Mutating a nanobody against the repressor YtrA

The target is the HTH-type transcriptional repressor YtrA from Planctomycetota: MGTSPHQFDIAPSSGVPIYRQIVDQVIALVAGGRLTPGDFLPSVRQVAQTADVNPMTVSKAYGLLEAEGVVERVRGQGMCVSASAASGPLAERRKQAQELLAPAIHRARLLGLTDKQIRALFDATLKDSSP

The starting nanobody, numbered sequentially along its chain: QVQLVESGGGLVQAGGSLRLSCAASGRTDSIKIMGWFRQAPGKEREFVAAINLVFKITYYADSVKGRFTISRDNAKNTVYLQMNSLKPEDTAVYYCAAALRLTGNYGDEEEYNYWGQGTQVTVSS

Predicted structure:
């Protein structure tokens, strides 16, 4: 259970640039359905203050999201999730997830698990990884 | 369809504390913002606090900053408003509200789709 709010899960020493971490987290929220077309991202200033990061880093992340078609600028209102986000970034993230899952499923079958048992394991694993 | 039920209201002396709860039920996975508004007798309903559930950002009216804290219990679909250093001017009916969209204006009651019935908070001097 979380008792204090935080905006993005930023790990400065993770070896992944902070702007990339922000981009990936927005894409994951869109892919997971928590962000939908028409939803606005928090302002650059709000993110920078809350996550204790350079505003230019946040602005760079938002610019990359715009360039990739994940968000679009609405004059006077900020950045919102675009309708086109569902086709491009989701397809890329789905492909990456398939590349991670395929060998795990193959290994599980070699261990003798049925498809039903594999589905049950994924469901249980998903529940365990919830915050 | 979402149902919101507030609890925790009551009578408290100035300087005291009270914790309000808002339990959400129904299709709660679609809720993106939960907020608190209040209405004193003879006054317009005003924004108190909100939490953006997607980005976990909190927002507060200037009149309550530093005294009130909004938080969420993910396991229970419950949002809390911890009210400290209460003043007689905090006396009002407090309403929980939920929004299905992330807008740029969390303080505008028109942005909220669902409302609770309200809970009375009375701060005596």
């Amino acid at each position: 259970m979380g008792t204090s709010p935080h905006q993005f899960d930023i790990a400065p020493s993770s070896g992944v640039p902070i702007y990339r971490q922000i981009v990936d987290q927005v894409i994951a929220l869109v892919a997971g359905g928590r962000l939908t077309p028409g939803d606005f991202l928090p302002s650059v200033r709000q993110v920078a203050q809350t996550a204790d990061v350079n505003p230019m880093t946040v602005s760079k992340a938002y610019g990359l999201l715009e360039a990739e078609g994940v968000v679009e600028r609405v004059r006077g209102q900020g950045m919102c999730v675009s309708a086109s986000a569902a086709s491009g970034p989701l397809a890329e993230r789905r492909k990456q997830a398939q590349e991670l899952l395929a060998p795990a499923i193959h290994r599980a079958r070699l261990l003798g698990l049925t498809d039903k048992q594999i589905r049950a394991l994924f469901d249980a694993t998903l529940k365990d990884s919830s915050p | 369809q979402v149902q919101l039920v507030e609890s925790g209201g009551g009578l408290v002396q100035a300087g005291g504390s009270l914790r309000l709860s808002c339990a959400a039920s129904g299709r709660t996975d679609s809720i993106k913002i939960m907020g608190w508004f209040r209405q004193a007798p003879g006054k317009e309903r005003e924004f108190v606090a909100a939490i953006n559930l997607v980005f976990k950002i909190t927002y507060y009216a200037d009149s309550v900053k530093g005294r009130f804290t909004i938080s969420r219990d993910n396991a229970k679909n419950t949002v809390y408003l911890q009210m400290n250093s209460l003043k007689p001017e905090d006396t009002a009916v407090y309403y929980c509200a939920a929004a299905l969209r992330l807008t740029g204006n969390y303080g505008d009651e028109e942005e909220y789709n669902y409302w609770g019935q309200g809970t009375q908070v009375t701060v005596s001097s």

All structures and binding changes here are computed predictions, not laboratory measurements.

What does R101T+G104P+G107A do to the starting design? In the binder's CDR3 loop, Arg101 hydrogen-bonds to the backbone of target Pro37, while neither glycine makes a lasting contact.

Result: The variant is predicted to bind more tightly and becomes the baseline. Thr101 only brushes target Gly38 and Asp39, and Ala107 makes no stable contact, but Pro104 rests against target Phe40 and Gln77. New packing and a stiffer loop may outweigh the lost hydrogen bond, though no mutation is tested alone.

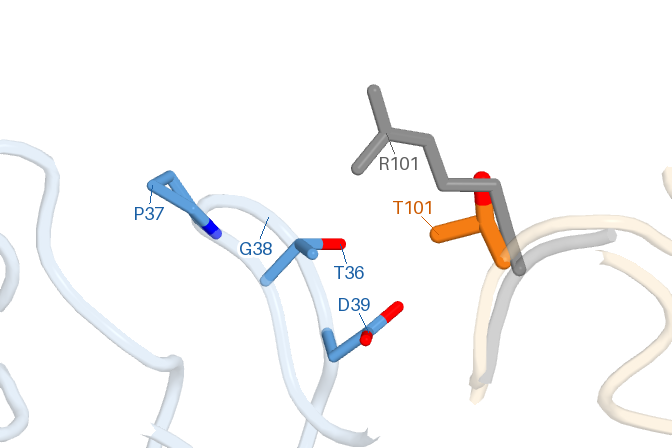
R101T near target Thr36 to Asp39, with the old side chain gray, the new one orange and target residues blue. Here and below, any dashes link polar atoms that lie close in one sampled model; the text counts only contacts that most of the models share.

How does F55L+Y59R+L100F fare? Binder Phe55, in CDR2, nestles among target Phe8, Leu29, Leu35, Leu41 and Pro42; Tyr59 lies against target Gln46, and Leu100 grazes target Asp39.

Result: It is strongly disfavored by the calculation, and no reliable pose emerges. Leucine may be too small to fill the hydrophobic patch that the phenyl ring covers, although the other mutations could contribute.

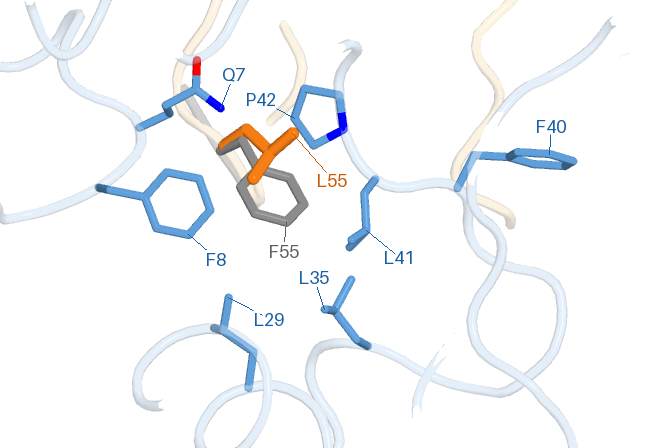
F55L laid onto the baseline pose, among target Phe8, Leu29, Leu35, Leu41 and Pro42.

What follows from L53Y+K56L+L102I? Binder Leu53 grazes target Arg34, and Lys56 grazes target Pro5 and His6. Leu102 leans on target Asp39, and its backbone hydrogen-bonds to that residue and target Phe40.

Result: The variant is predicted to bind more weakly. Tyr53 and Leu56 remain peripheral, and Ile102 keeps the same bonds and packing, so the contacts do not explain the loss.

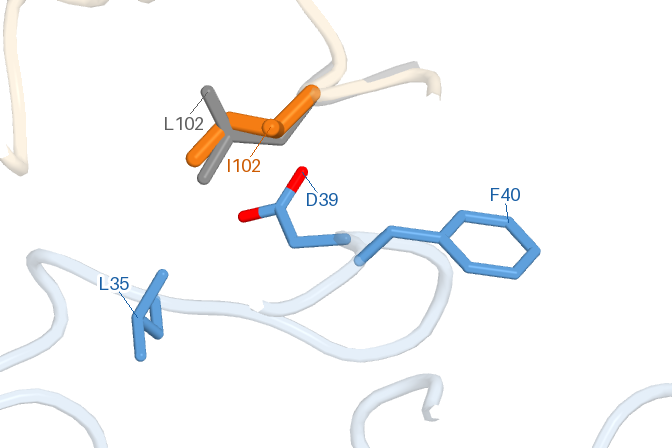
L102I beside target Leu35, Asp39 and Phe40.

What happens with I57R+T101D+P104R? Binder Ile57 sits against target Gln7, Pro42 and Gln46, Thr101 skims target Gly38 and Asp39, and Pro104 meets target Phe40 and Gln77.

Result: The combination is predicted to be strongly deleterious, with no dependable placement on the target. Long, charged arginines plausibly suit these packing sites less well than compact, nonpolar side chains, and Asp101 may repel target Asp39.

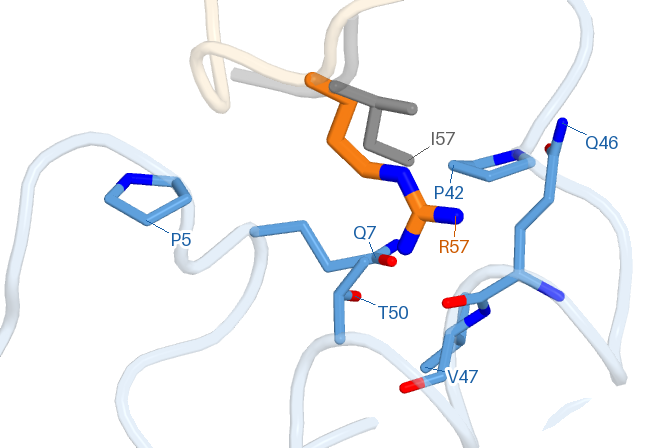
I57R laid onto the baseline pose, near target Gln7, Pro42, Gln46 and Thr50.

How does I33M+K56R+E110K compare? Binder Ile33, in CDR1, and Glu110, in CDR3, have no persistent target contact, while Lys56 lightly touches target Pro5 and His6.

Result: It is far inferior by the score, and its pose is uncertain. The old contacts offer no explanation. One possibility is that methionine disturbs the loop carrying binder Lys32, which forms a salt bridge with target Asp39.

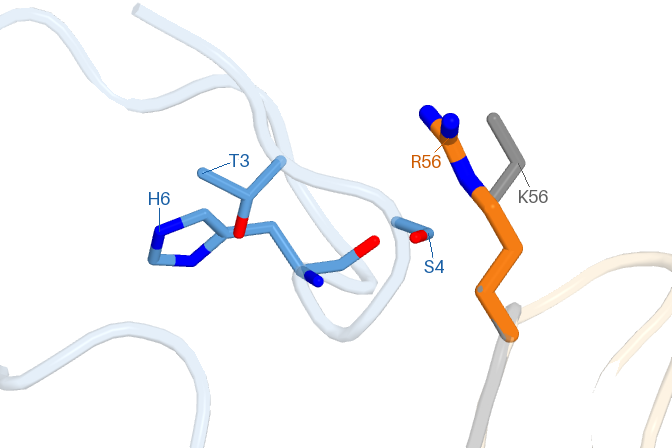
K56R laid onto the baseline pose, near target Thr3, Ser4 and His6.

What is the effect of I57L+Y59H+P104D? Binder Ile57 contacts target Gln7, Pro42 and Gln46, Tyr59 also meets that Gln46, and Pro104 rests on target Phe40 and Gln77.

Result: This variant is predicted to bind much more weakly. Leu57 adds target Thr50, His59 hydrogen-bonds to target Gln46, and binder Asp29 gains a backbone hydrogen bond to target Arg34. Asp104, however, only grazes target Ser43, so losing the proline's packing may outweigh those gains.

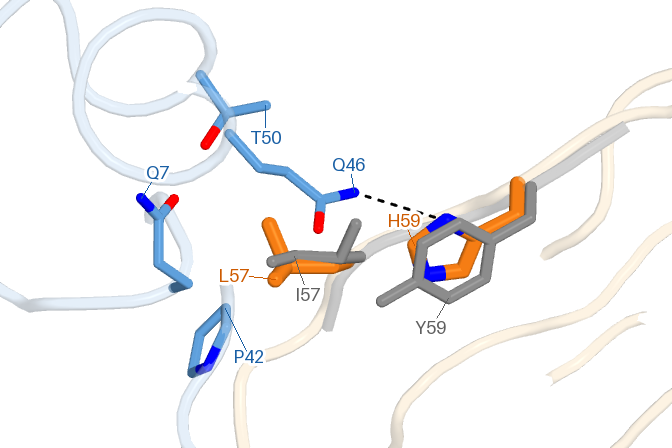
I57L+Y59H with target Gln7, Pro42, Gln46 and Thr50.

What about K56R+D108N+E110K? Binder Lys56 skims target Pro5 and His6, and neither Asp108 nor Glu110 holds a target contact.

Result: The variant is favored by the calculation and becomes the baseline. Arg56 brushes target Ser4 through Gln7, while Asn108 and Lys110 stay off the interface, leaving the gain without a clear structural cause. Since K56R+E110K also accompanies I33M above, the methionine is the likelier source of that loss, although D108N differs too.

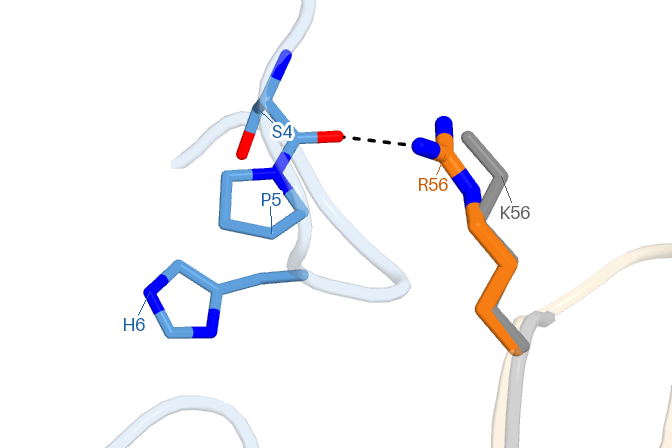
K56R beside target Ser4, Pro5 and His6.

What does L100V+Y106W+N113D do? In CDR3, Leu100 grazes target Asp39, Tyr106 grazes target Gln46, and Asn113 has no lasting contact.

Result: It is predicted to be roughly neutral, and the baseline stays. Val100 and Trp106 keep the same faint contacts and Asp113 gains none, suggesting that these positions contribute little directly.

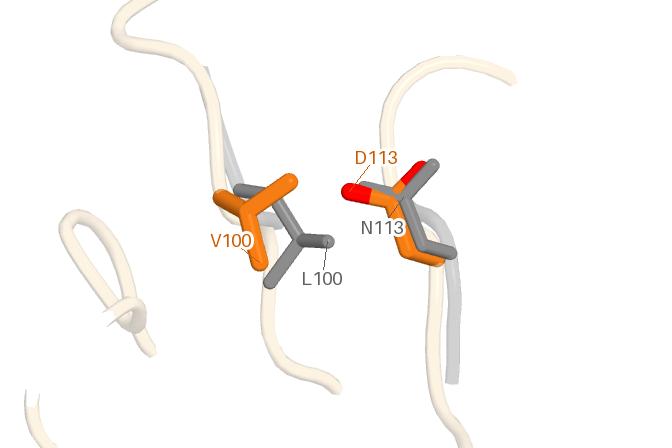
L100V+N113D, with no target residue close enough to draw.

How does Y59L+L100Y+L102V fare? Binder Tyr59 lies against target Gln46, Leu100 skims target Asp39, and Leu102 bonds through its backbone to target Asp39 and Phe40.

Result: The variant is inferior by the score. Tyr100 and Val102 preserve the old contacts, and binder Ile31 gains a backbone hydrogen bond to target Arg34. Leu59 loses touch with target Gln46, so the shorter side chain may account for part of the loss.

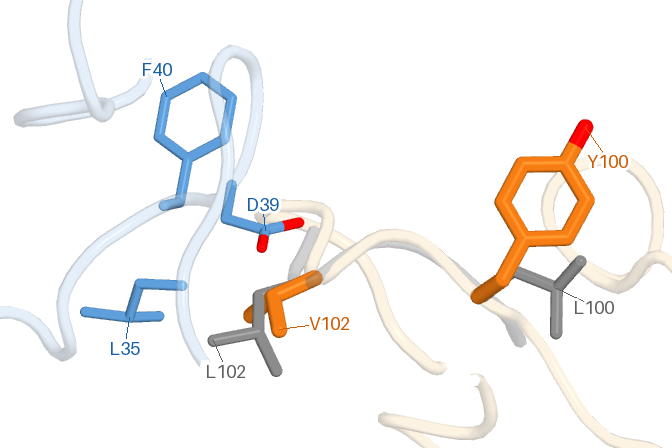
L102V+L100Y near target Leu35, Asp39 and Phe40.

What comes of T101P+P104F+N105S? Binder Thr101 brushes target Gly38 and Asp39, Pro104 sits on target Phe40 and Gln77, and Asn105 just reaches that Gln77.

Result: Binding is predicted to be much weaker. Phe104 keeps both partners and Pro101 grazes target Asp39, but Ser105 loses contact and binder Tyr59 no longer rests on target Gln46. Moving the proline and adding a bulky ring may reshape CDR3 and shift the binder.

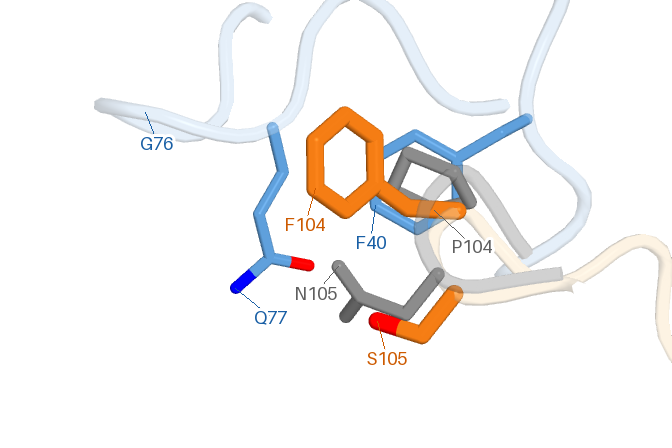
P104F+N105S with target Phe40, Gly76 and Gln77.

What happens with L53G+F55L+P104F? Binder Leu53 skims target Arg34, Phe55 fills the target's hydrophobic patch, and Pro104 meets target Phe40 and Gln77.

Result: The calculation strongly disfavors it and finds no trustworthy pose. F55L and P104F each recur from an earlier large loss, consistent with disrupted packing at either site, and Gly53 may also loosen CDR2.

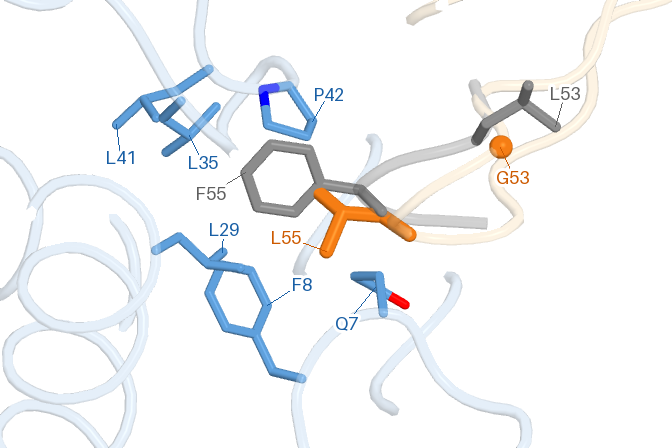
F55L+L53G laid onto the baseline pose, near target Phe8, Leu29, Leu35 and Pro42.

How does I57L+T101K+L102Y compare? Binder Ile57 now contacts target Gln7 and Pro42, Thr101 grazes target Gly38 and Asp39, and Leu102 leans on that Asp39 while making its backbone bonds.

Result: It is far inferior by the score. Leu57 adds target Gln46 and Thr50, and Lys101 hydrogen-bonds to the backbone of target Pro37. Tyr102 keeps the backbone bonds but shifts its packing to target Phe40, joined by binder Thr103. These richer contacts leave the loss unexplained.

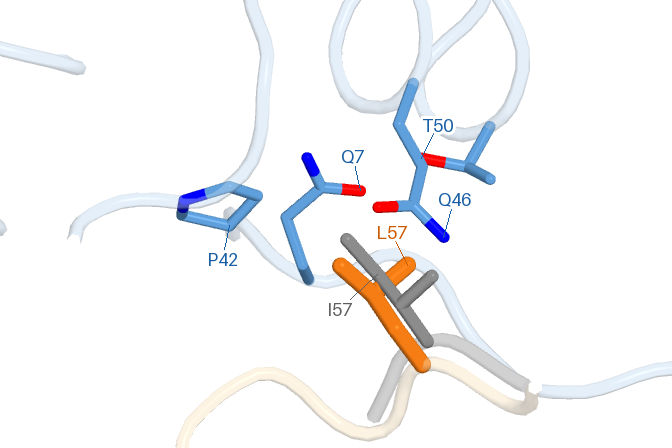
I57L among target Gln7, Pro42, Gln46 and Thr50.

What does R56K+T101R+P104G, which restores three starting residues, do? Binder Arg56 brushes target Ser4 through Gln7, Thr101 skims target Gly38 and Asp39, and Pro104 rests on target Phe40 and Gln77.

Result: The reversion is predicted to be deleterious. Lys56 and Arg101 hydrogen-bond to the target backbone at Pro5 and Pro37, respectively, and Lys56 and binder Val54 gain packing against target His6 and Arg34. Gly104 only grazes target Phe40, again suggesting that proline's fit or rigidity matters more than peripheral bonds.

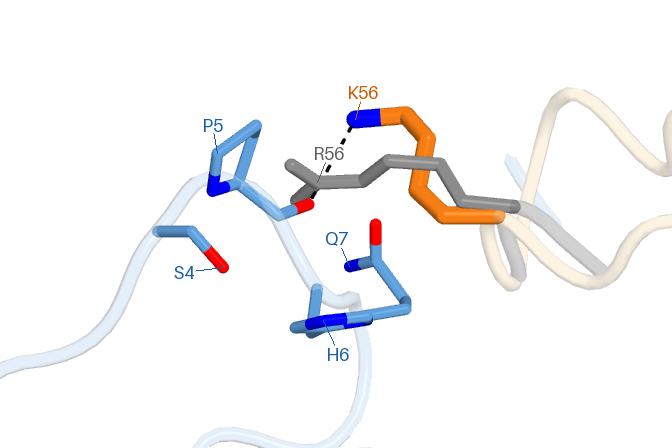
R56K beside target Ser4, Pro5, His6 and Gln7.

What follows from F55I+T103N+Y106N? Binder Phe55 contacts target Gln7, Phe8, Leu29, Leu35, Leu41 and Pro42, while Thr103 and Tyr106 lightly touch target Phe40 and Gln46, respectively.

Result: The variant is predicted to bind far more weakly. Ile55 retains only target Phe8 and Pro42, Asn103 stays marginal, and Asn106 loses contact. Leaving the target's leucines uncovered probably costs more than binder Val54 and Arg56 gain by settling against target Arg34 and Gln7.

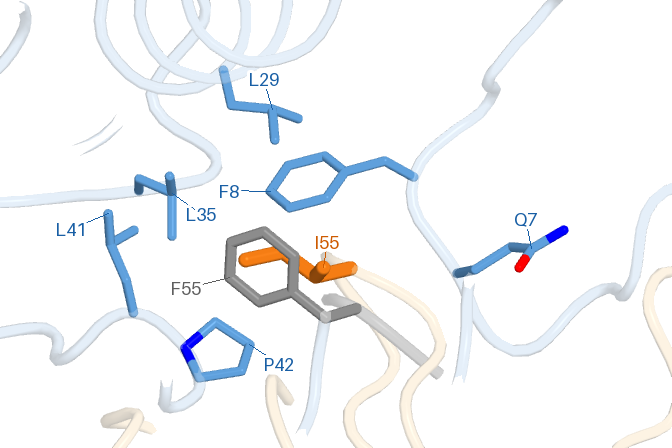
F55I with target Phe8, Leu29, Leu35, Leu41 and Pro42.

What is the effect of N52D+R56E+L102I? Binder Asn52 grazes target Pro42, Arg56 skims target Ser4 through Gln7, and Leu102 bonds to target Asp39 and Phe40.

Result: It is disfavored by the calculation. Asp52 loses its faint contact, Glu56 stays peripheral, and Ile102 keeps its interactions. The contacts reveal little, but the added negative charge or isoleucine's branching next to the backbone could be responsible.

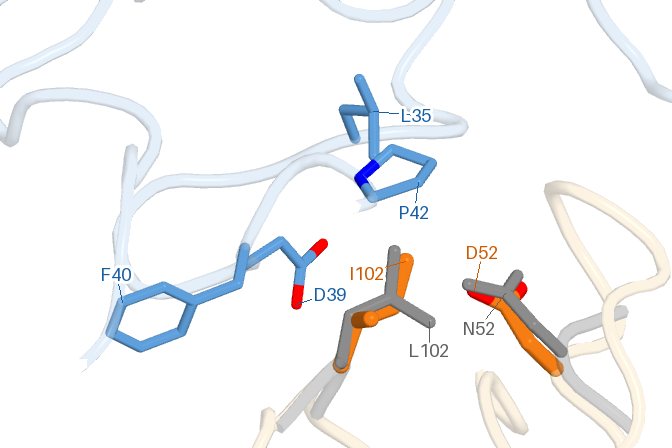
L102I+N52D near target Leu35, Asp39, Phe40 and Pro42.

How does F55H+L102Y+P104L fare? Binder Phe55 occupies the hydrophobic patch, Leu102 lies along target Asp39 and Phe40, and Pro104 meets target Phe40 and Gln77.

Result: The mutations are predicted to be strongly deleterious, and no convincing pose remains. Histidine is aromatic but smaller and more polar than phenylalanine, probably a poor match for the target's leucines. Either CDR3 mutation may add to the loss.

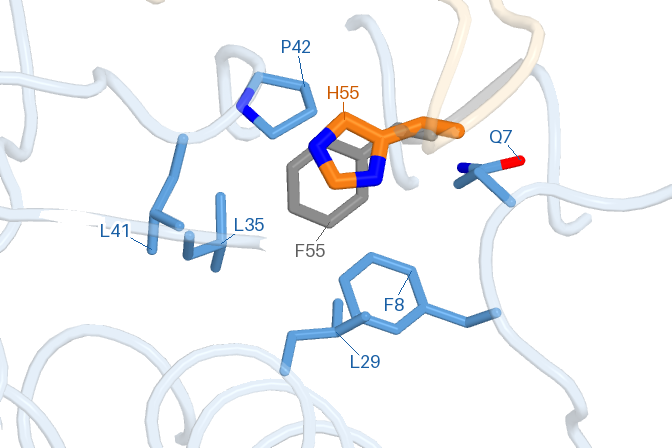
F55H laid onto the baseline pose, among target Phe8, Leu29, Leu35, Leu41 and Pro42.

What comes of T103S+N105D+N113D? Binder Thr103 brushes target Phe40, Asn105 brushes target Gln77, and Asn113 makes no stable contact.

Result: The variant is about equal by the score and is not carried forward. Ser103 still grazes target Phe40, while neither aspartate holds a contact, as might be expected of tolerant positions at or beyond the interface's edge.

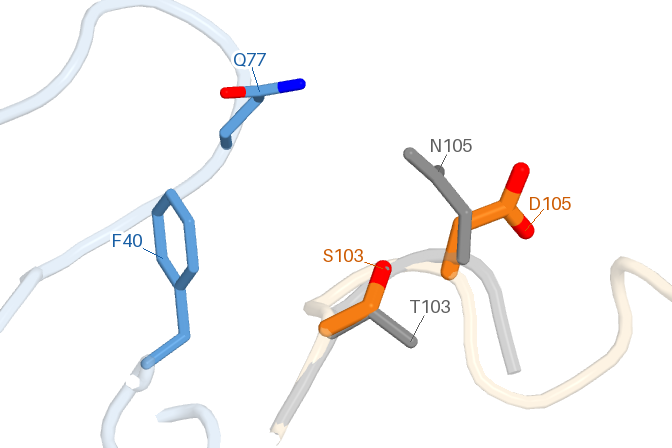
T103S+N105D beside target Phe40 and Gln77.

The best design carries K56R+R101T+G104P+G107A+D108N+E110K. It is predicted to bind much more tightly than the start, with moderate confidence in its modelled interface: QVQLVESGGGLVQAGGSLRLSCAASGRTDSIKIMGWFRQAPGKEREFVAAINLVFRITYYADSVKGRFTISRDNAKNTVYLQMNSLKPEDTAVYYCAAALTLTPNYANEKEYNYWGQGTQVTVSS

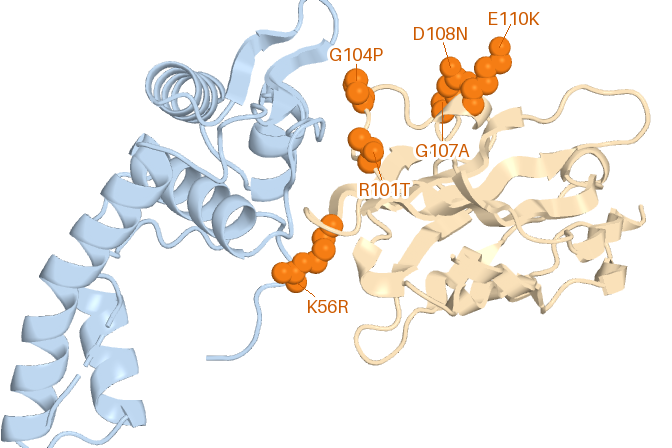
The final complex, with the target pale blue, the binder pale orange and the side chains that differ from the start as orange spheres.

The predictions favor a binder that covers YtrA's hydrophobic patch with CDR2 and pairs with its backbone through CDR3. In CDR2, that means a large, nonpolar ring at Phe55 against target Phe8, Leu29, Leu35, Leu41 and Pro42, flanked by aliphatic Val54 and Ile57, with Tyr59 reaching target Gln46. In CDR3, Leu102 supplies backbone bonds to target Asp39 and Phe40, and compact, rigid Pro104 rests on target Phe40 and Gln77. Positively charged Lys32 in CDR1, never varied, engages target Thr36 and Asp39.

The calculations disfavor variants with smaller or polar residues at binder position 55, leucine or arginine at 57, beta-branched residues or tyrosine at 102, or any tested replacement of Ile33, Tyr59 or Pro104. These mutations always come in groups, so each preference is an inference. Peripheral positions appear more tolerant, and extra contacts alone do not ensure tighter predicted binding.